The starting design is a helical minibinder set against a cysteine-rich CPCC domain-containing protein from Campylobacterales.

Target: MSLALCFNCGNVKFGALCECDKCGIASTGDMDLDILFSDWHFSEDVLSKFGNVIVQIQQNTNDKNLAFWTFLKFISNEYPKILSIDVDERLVNEVEQILAELQIERFEIA

Starting binder: SNLTPEEMEKELEEVEEEVEEYGSEHLKEDFEIIKKMFEKEIEEAKKKGEDVPESVKQKFIFALAVIRFILQPLINQ

Here is the predicted structure of the unmutated complex.
């Protein structure tokens, strides 16, 4: 039995690609990438902390696409040796503003 | 994004090499699922003579970034 991050609500759910037990969202045939955010690759504590980042971002925006980019940019900013991305230029200012307002705490992953 | 289907294929090949060399067996299995999903989207775009949809490109960038994120500590050991 594996645990995975729900990108819709930040819950740590049972089973990647399964319906989230908290919000009910499941794969709709889109590429949901929660198989990568599982306890095969990250500790449950780290998954919970990623979920908290998602929740914090979602308190600032209802736009799921913007929330997705903001989460990805947070990861890129806090772990730059591992990840470097270019945010879509139309979103960059909004993404950076959200991160500046939230002041999300960095945490250890490895 | 100005990412072309050909550039996406090249990135998949580069990440595949890293996964094969450094990845755990679970990461290799997960990568194969993700690779097949993206290859399907790339092939469909090429058949239509179109770019890959922007939402797919965003997911592609995210997926590969996460995979490299998982790999980086293993590469550095």
């Amino acid at each position: 039995m594996s645990l995975a991050l729900c990108f819709n609500c930040g819950n740590v759910k049972f089973g990647a690609l399964c319906e989230c037990d908290k919000c009910g969202i499941a794969s709709t045939g889109d590429m949901d990438l929660d198989i990568l955010f599982s306890d095969w690759h990250f500790s449950e504590d780290v998954l919970s902390k990623f979920g908290n980042v998602i929740v914090q971002i979602q308190q600032n925006t209802n736009d799921k696409n913007l929330a997705f980019w903001t989460f990805l940019k947070f990861i890129s900013n806090e772990y730059p040796k591992i990840l470097s991305i270019d945010v879509d230029e139309r979103l960059v200012n909004e993404v950076e503003q959200i991160l500046a307002e939230l002041q999300i705490e960095r945490f250890e992953i490895a | 994004s100005n990412l072309t289907p050909e550039e996406m294929e090249k990135e998949l090949e580069e990440v595949e090499e890293e996964v094969e060399e450094y990845g755990s067996e679970h990461l290799k299995e997960d990568f194969e699922i993700i690779k097949k999903m993206f290859e399907k989207e790339i092939e469909e775009a090429k058949k239509k003579g179109e770019d890959v949809p922007e939402s797919v490109k965003q997911k592609f960038i995210f997926a590969l970034a996460v995979i490299r994120f998982i790999l980086q500590p293993l590469i550095n050991q």

The binder's third helix lays Phe62, Val66, Phe69 and Ile70 along a hydrophobic surface that includes the target's Leu33, Phe37, Phe42, Leu72 and Tyr79. Its second helix runs alongside, with Asp30 hydrogen-bonded to target His41. Every structure and binding effect described here is a computational prediction, not a measurement.

## His26Arg, Leu27Ser and Ala65Asn

Predicted binding with His26Arg, Leu27Ser and Ala65Asn worsens. Binder Arg26 still rests on target Trp40, but Ser27 only grazes target His41, where leucine packed. Binder Asn65 gains a hydrogen bond to the backbone of target Ile82, yet the pose shifts and hydrophobic contacts rearrange. No one mutation can be singled out.

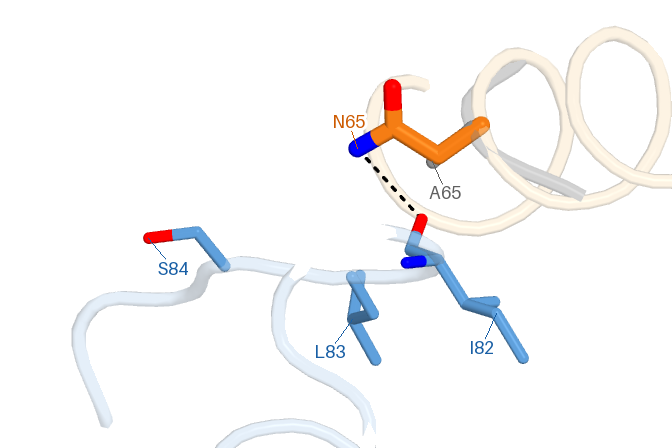
Ala65Asn near target Ile82, Leu83 and Ser84, with the old binder overlaid on the new pose, the old side chain gray, the new orange and target residues blue. Throughout, dashed lines are the polar contacts of just the one model drawn; the text follows the consensus of the predictions, so the two can differ.

## Phe69Leu

Phe69Leu probably improves binding, by the model's account, and is carried forward. Binder Leu69 keeps the ring's partners, target Phe42, Ile75, Tyr79 and Ile109, while binder Gln58 gains a hydrogen bond to target Asn65. Perhaps the smaller side chain lets the helix settle more comfortably.

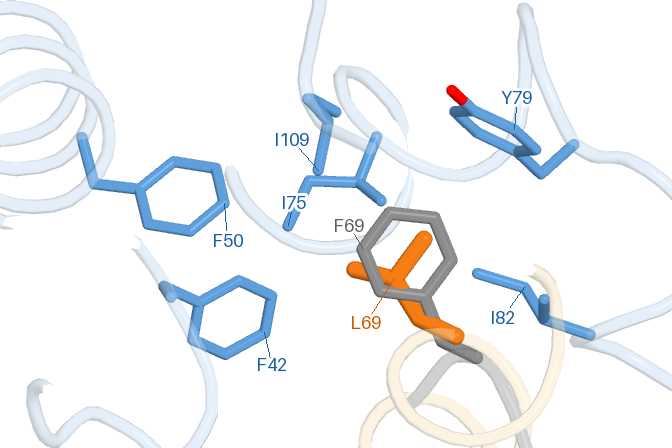
Phe69Leu among target Phe42, Ile75, Tyr79 and Ile109.

## Glu41Asp, Ala63Gly and Arg68Val

In this model, Glu41Asp, Ala63Gly and Arg68Val appear to leave the binder far worse at binding the target. No reliable pose emerges. Binder Glu41 was peripheral, but Ala63 packed against target Leu33, and Arg68 hydrogen-bonded to target Ser84. Valine cannot make that side-chain bond, and glycine tends to weaken helices, so either could contribute.

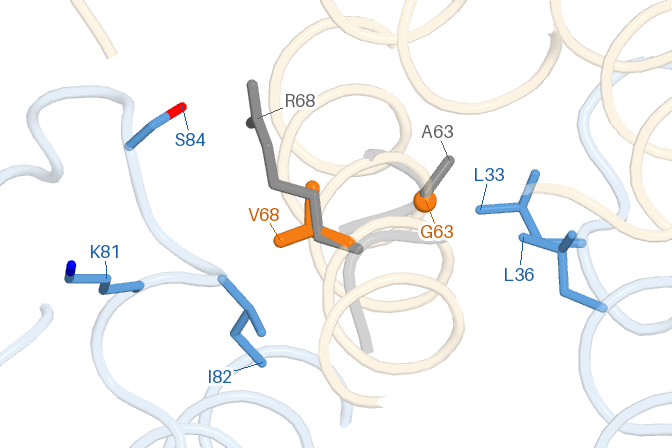
Arg68Val and Ala63Gly overlaid on the parent's pose, near target Leu33, Ile82 and Ser84.

## Ile61Met, Ala63Trp and Leu69Val

The Ile61Met, Ala63Trp and Leu69Val mutant is predicted to bind much less avidly than the best design so far. Its placement is uncertain. Tryptophan may be too bulky beside target Leu33, and valine too short to fill the site by target Phe42. Methionine also replaces the isoleucine that lay against target Trp69.

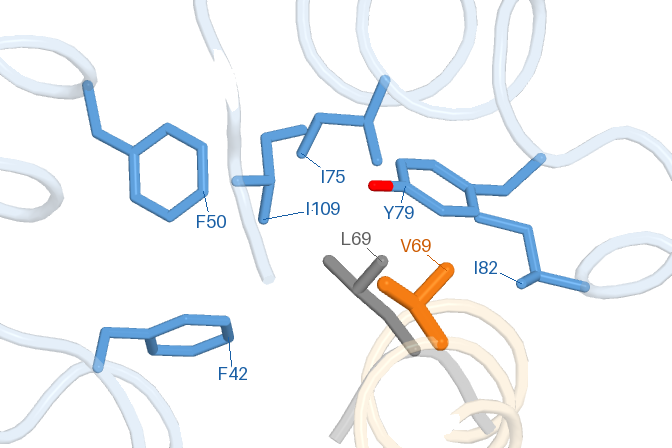
Leu69Val overlaid on the parent's pose, near target Phe42, Ile75 and Tyr79.

## Gln58Asp, Phe60Tyr and Phe62Tyr

Modelled binding with Gln58Asp, Phe60Tyr and Phe62Tyr worsens sharply, leaving no convincing complex. Binder Phe62 sat among target Phe7, Leu33, Phe37, Phe71 and Leu72, an unpromising place to bury a hydroxyl. Aspartate also puts charge where glutamine met target Asn65 and Trp69. Binder Phe60 made little contact.

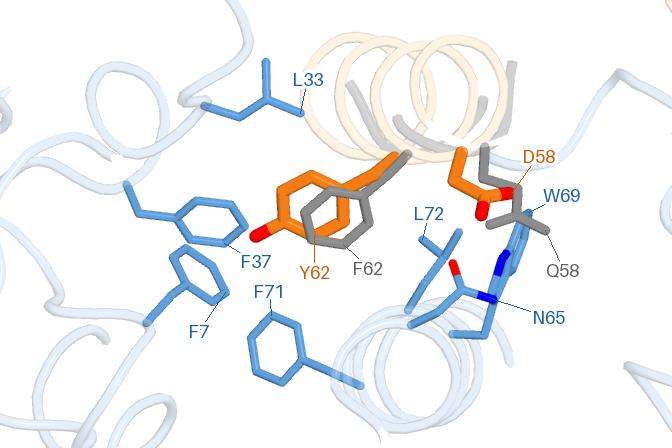
Phe62Tyr and Gln58Asp overlaid on the parent's pose, near target Leu33, Asn65, Trp69 and Leu72.

## Leu3Asn, Lys40Tyr and Phe62Gln

Leu3Asn, Lys40Tyr and Phe62Gln probably impair binding severely, and the model cannot place this mutant with confidence. A polar amide in the greasy pocket of binder Phe62 is the likeliest culprit. However, binder Leu3, which packed against target Ile85, turns polar too. Binder Lys40 only brushed target Asp30.

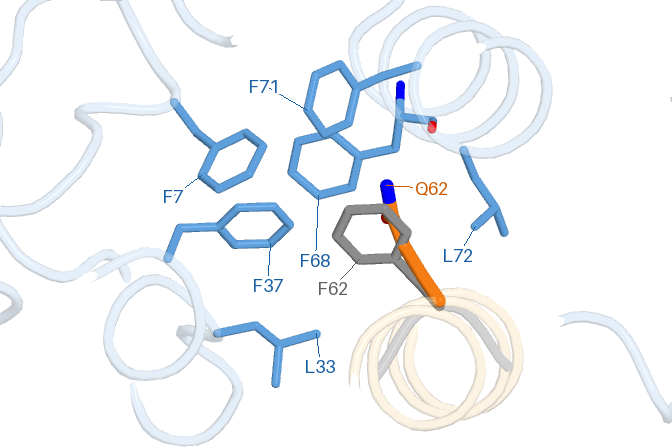
Phe62Gln overlaid on the parent's pose, near target Phe7, Leu33, Phe37 and Leu72.

## Gln58Asn

In this model, Gln58Asn appears to leave the binder about as good at binding as before. The shorter amide still packs against target Trp69 but loses the hydrogen bond to target Asn65, suggesting that bond is dispensable. The mutation is not kept here.

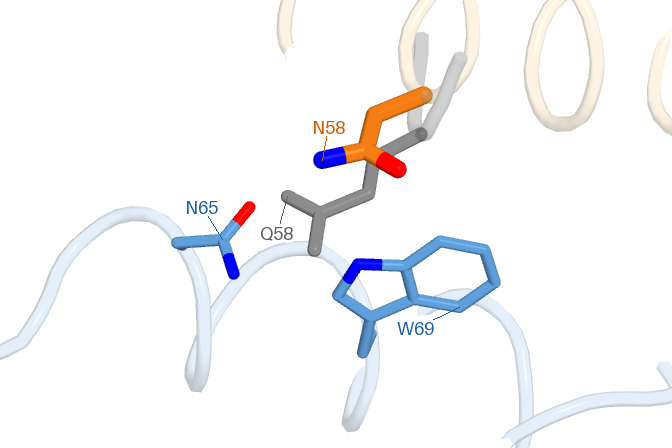
Gln58Asn beside target Asn65 and Trp69.

## Glu29Arg

The Glu29Arg mutant is expected to bind much as the best design so far does. Neither side chain makes a lasting contact with the target, which may explain why reversing the charge matters so little. The binder keeps Glu29.

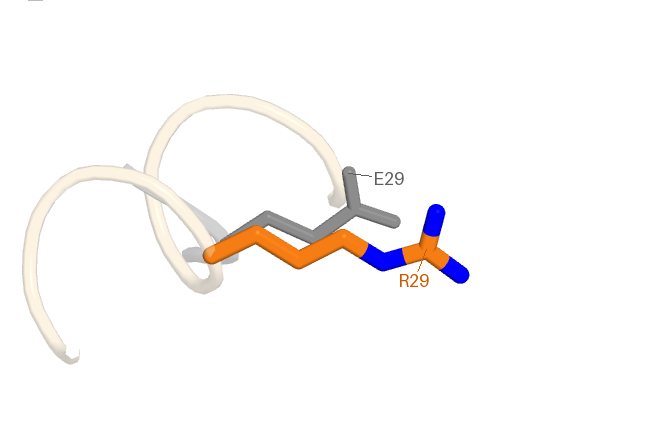
Glu29Arg, with no target residue close enough to draw.

## Gln58Asn, Ala63Met and Pro73Leu

Predicted binding with Gln58Asn, Ala63Met and Pro73Leu improves, and all three are carried forward with Phe69Leu. Binder Met63 reaches beyond target Leu33 to Met31 and Leu36. Binder Leu73 keeps proline's contact with target Ala110 and adds Phe42, Tyr79 and Ile109, and removing proline may also steady the helix. Binder Asn58 now retains both of glutamine's contacts. Since Gln58Asn alone was neutral, the added hydrophobic packing is the likelier explanation, though its two sources cannot be separated.

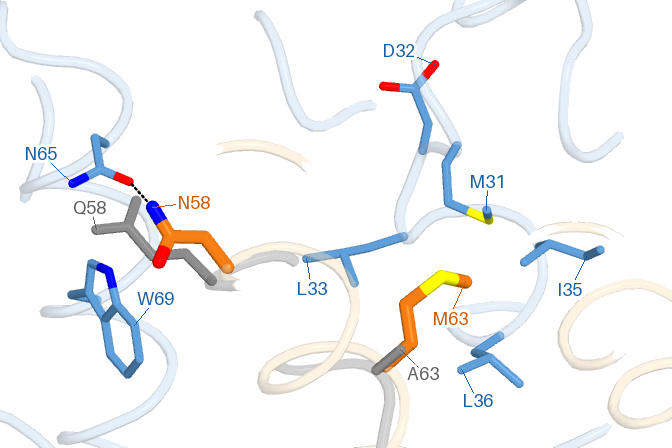
Gln58Asn and Ala63Met, with target Met31, Leu33, Leu36, Asn65 and Trp69.

## Glu11Gln, Asp30Ile and Phe62Tyr

Glu11Gln, Asp30Ile and Phe62Tyr probably impair predicted binding badly. No dependable pose is found. Isoleucine cannot replace binder Asp30's hydrogen bond to target His41, and glutamine may alter binder Glu11's bond to target Ser84. Tyrosine again brings a hydroxyl into the hydrophobic pocket, but again other mutations cloud its role.

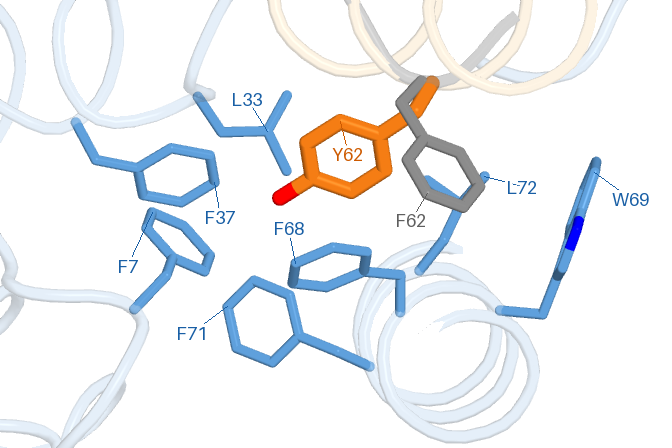
Phe62Tyr overlaid on the parent's pose, near target Leu33, Phe68 and Leu72.

## Phe62Leu

In this model, Phe62Leu appears to leave the binder worse at binding the target. Leucine keeps target Phe68 and Leu72 but trades Leu33 for Trp69, while binder Asn58 and Arg68 lose their hydrogen bonds. Hydrophobicity alone seems insufficient here, and the ring's size or flatness may matter.

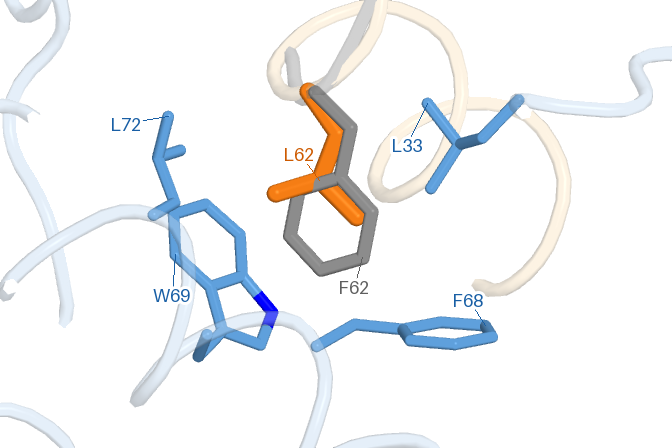
Phe62Leu among target Leu33, Phe68, Trp69 and Leu72.

## Ala65Arg

The Ala65Arg mutant should, by prediction, bind less avidly than the best design so far. Alanine tucked against target Leu72 and Ile82, whereas arginine extends to Leu83 and bonds to the backbone of Ser84. Meanwhile binder Leu3 and Glu11 lose their hold on the target's Ser84–Ile85 loop. As with asparagine here, a new hydrogen bond accompanies a poorer result, suggesting the site prefers something small.

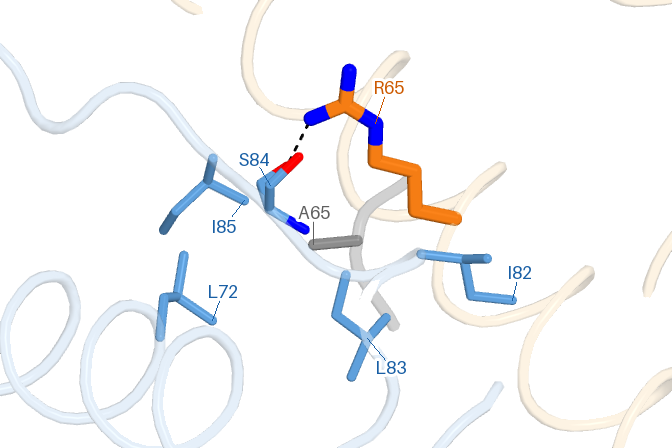
Ala65Arg near target Leu72, Ile82, Leu83, Ser84 and Ile85.

## Phe62Ile

Computed binding with Phe62Ile worsens. Isoleucine keeps target Leu33 and Leu72 but exchanges Phe68 for Trp69, and binder Glu11 loses its bond to target Ser84. Like leucine, it seems unable to span the pocket as the ring does.

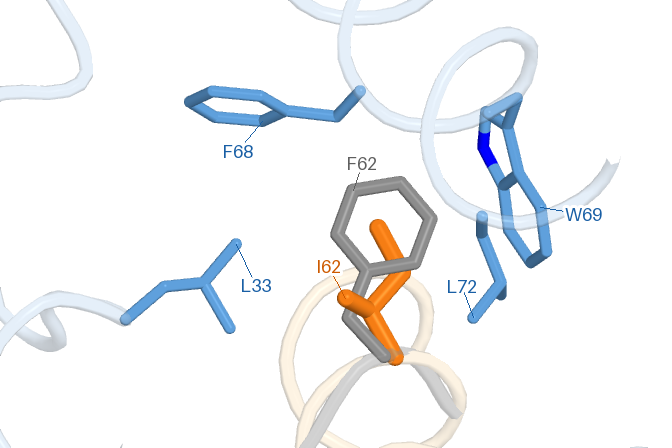
Phe62Ile among target Leu33, Phe68, Trp69 and Leu72.

## Ile70Met

Ile70Met probably impairs binding greatly in the model. Methionine still touches target Leu36 and His41, but both it and binder Leu69 lose target Phe42. Isoleucine's branched shape may brace this patch better than a flexible chain, although the contacts only partly explain so large a drop.

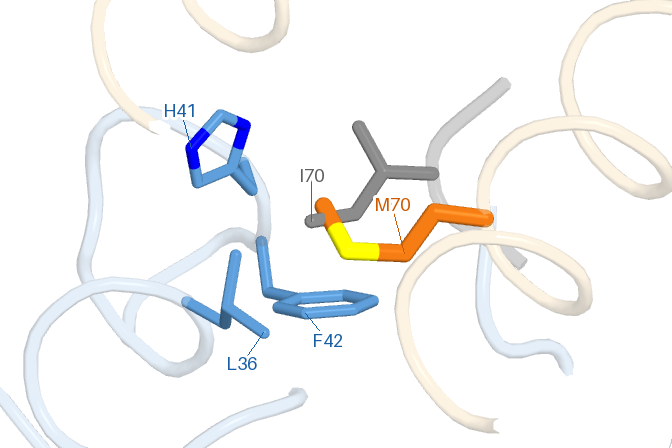
Ile70Met beside target Leu36, His41 and Phe42.

## Met37Phe

In this model, Met37Phe appears to leave the binder no better or worse at binding the target. Both side chains rest on target Met31, and a new bond from binder Lys59 to that residue's backbone brings no clear benefit. The binder keeps Met37.

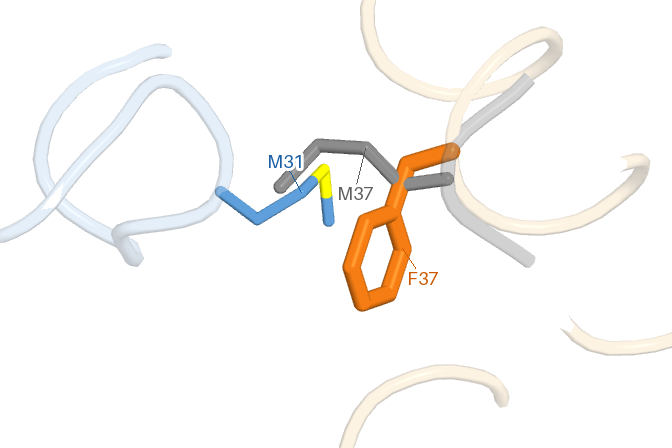
Met37Phe beside target Met31.

## Glu11Ile, Ile67Met and Arg68Ala

The Glu11Ile, Ile67Met and Arg68Ala mutant is predicted to bind far less avidly than the best design so far. Binder Met67 retains target Leu36 and Ala68 retains target Ile82, but Ile11 falls out of contact. The hydrogen bonds from binder Glu11 and Arg68 to target Ser84 both vanish, a plausible cause that no single mutant tests.

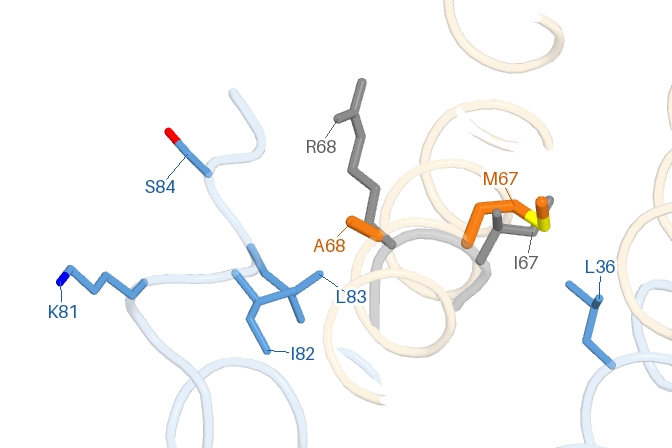
Arg68Ala and Ile67Met near target Leu36, Ile82 and Ser84.

## What the target wants

The best design overall carries Gln58Asn, Ala63Met, Phe69Leu and Pro73Leu. It has a confidently modelled interface and is predicted to bind far better than the start.

Final binder: SNLTPEEMEKELEEVEEEVEEYGSEHLKEDFEIIKKMFEKEIEEAKKKGEDVPESVKNKFIFMLAVIRLILQLLINQ

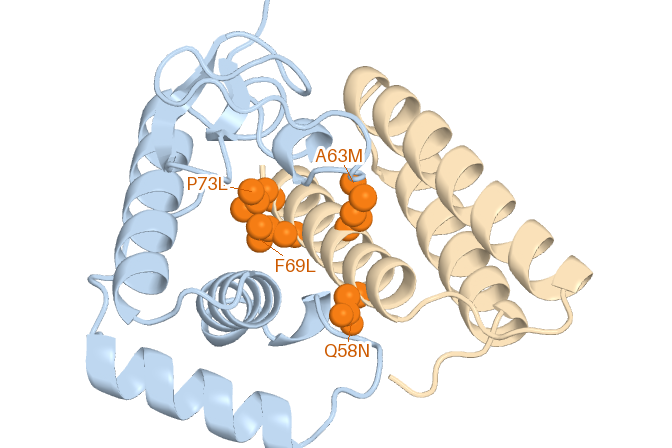
The final complex, with the target pale blue, the binder pale orange and side chains changed from the start as orange spheres.

The predictions favor a closely fitted hydrophobic face on the binder's third helix. They prefer phenylalanine at binder position 62, against target Leu33, Phe68 and Leu72, and leucine at 69 with isoleucine at 70 around target Phe42. Binder Met63 and Leu73, favored as part of one mutant, extend that face toward target Met31 and Ile109, while position 65 does best as a small alanine.

At the rim, the predictions support keeping binder Glu11 and Arg68 bonded to target Ser84, and binder Asp30 to target His41, though that evidence comes from combined mutants. Binder positions 29, 37 and 58 tolerate Arg, Phe and Asn, respectively. The things to avoid, in these models, are aliphatic and probably polar replacements for binder Phe62, methionine at 70, and larger polar side chains at 65, even when they offer a new hydrogen bond.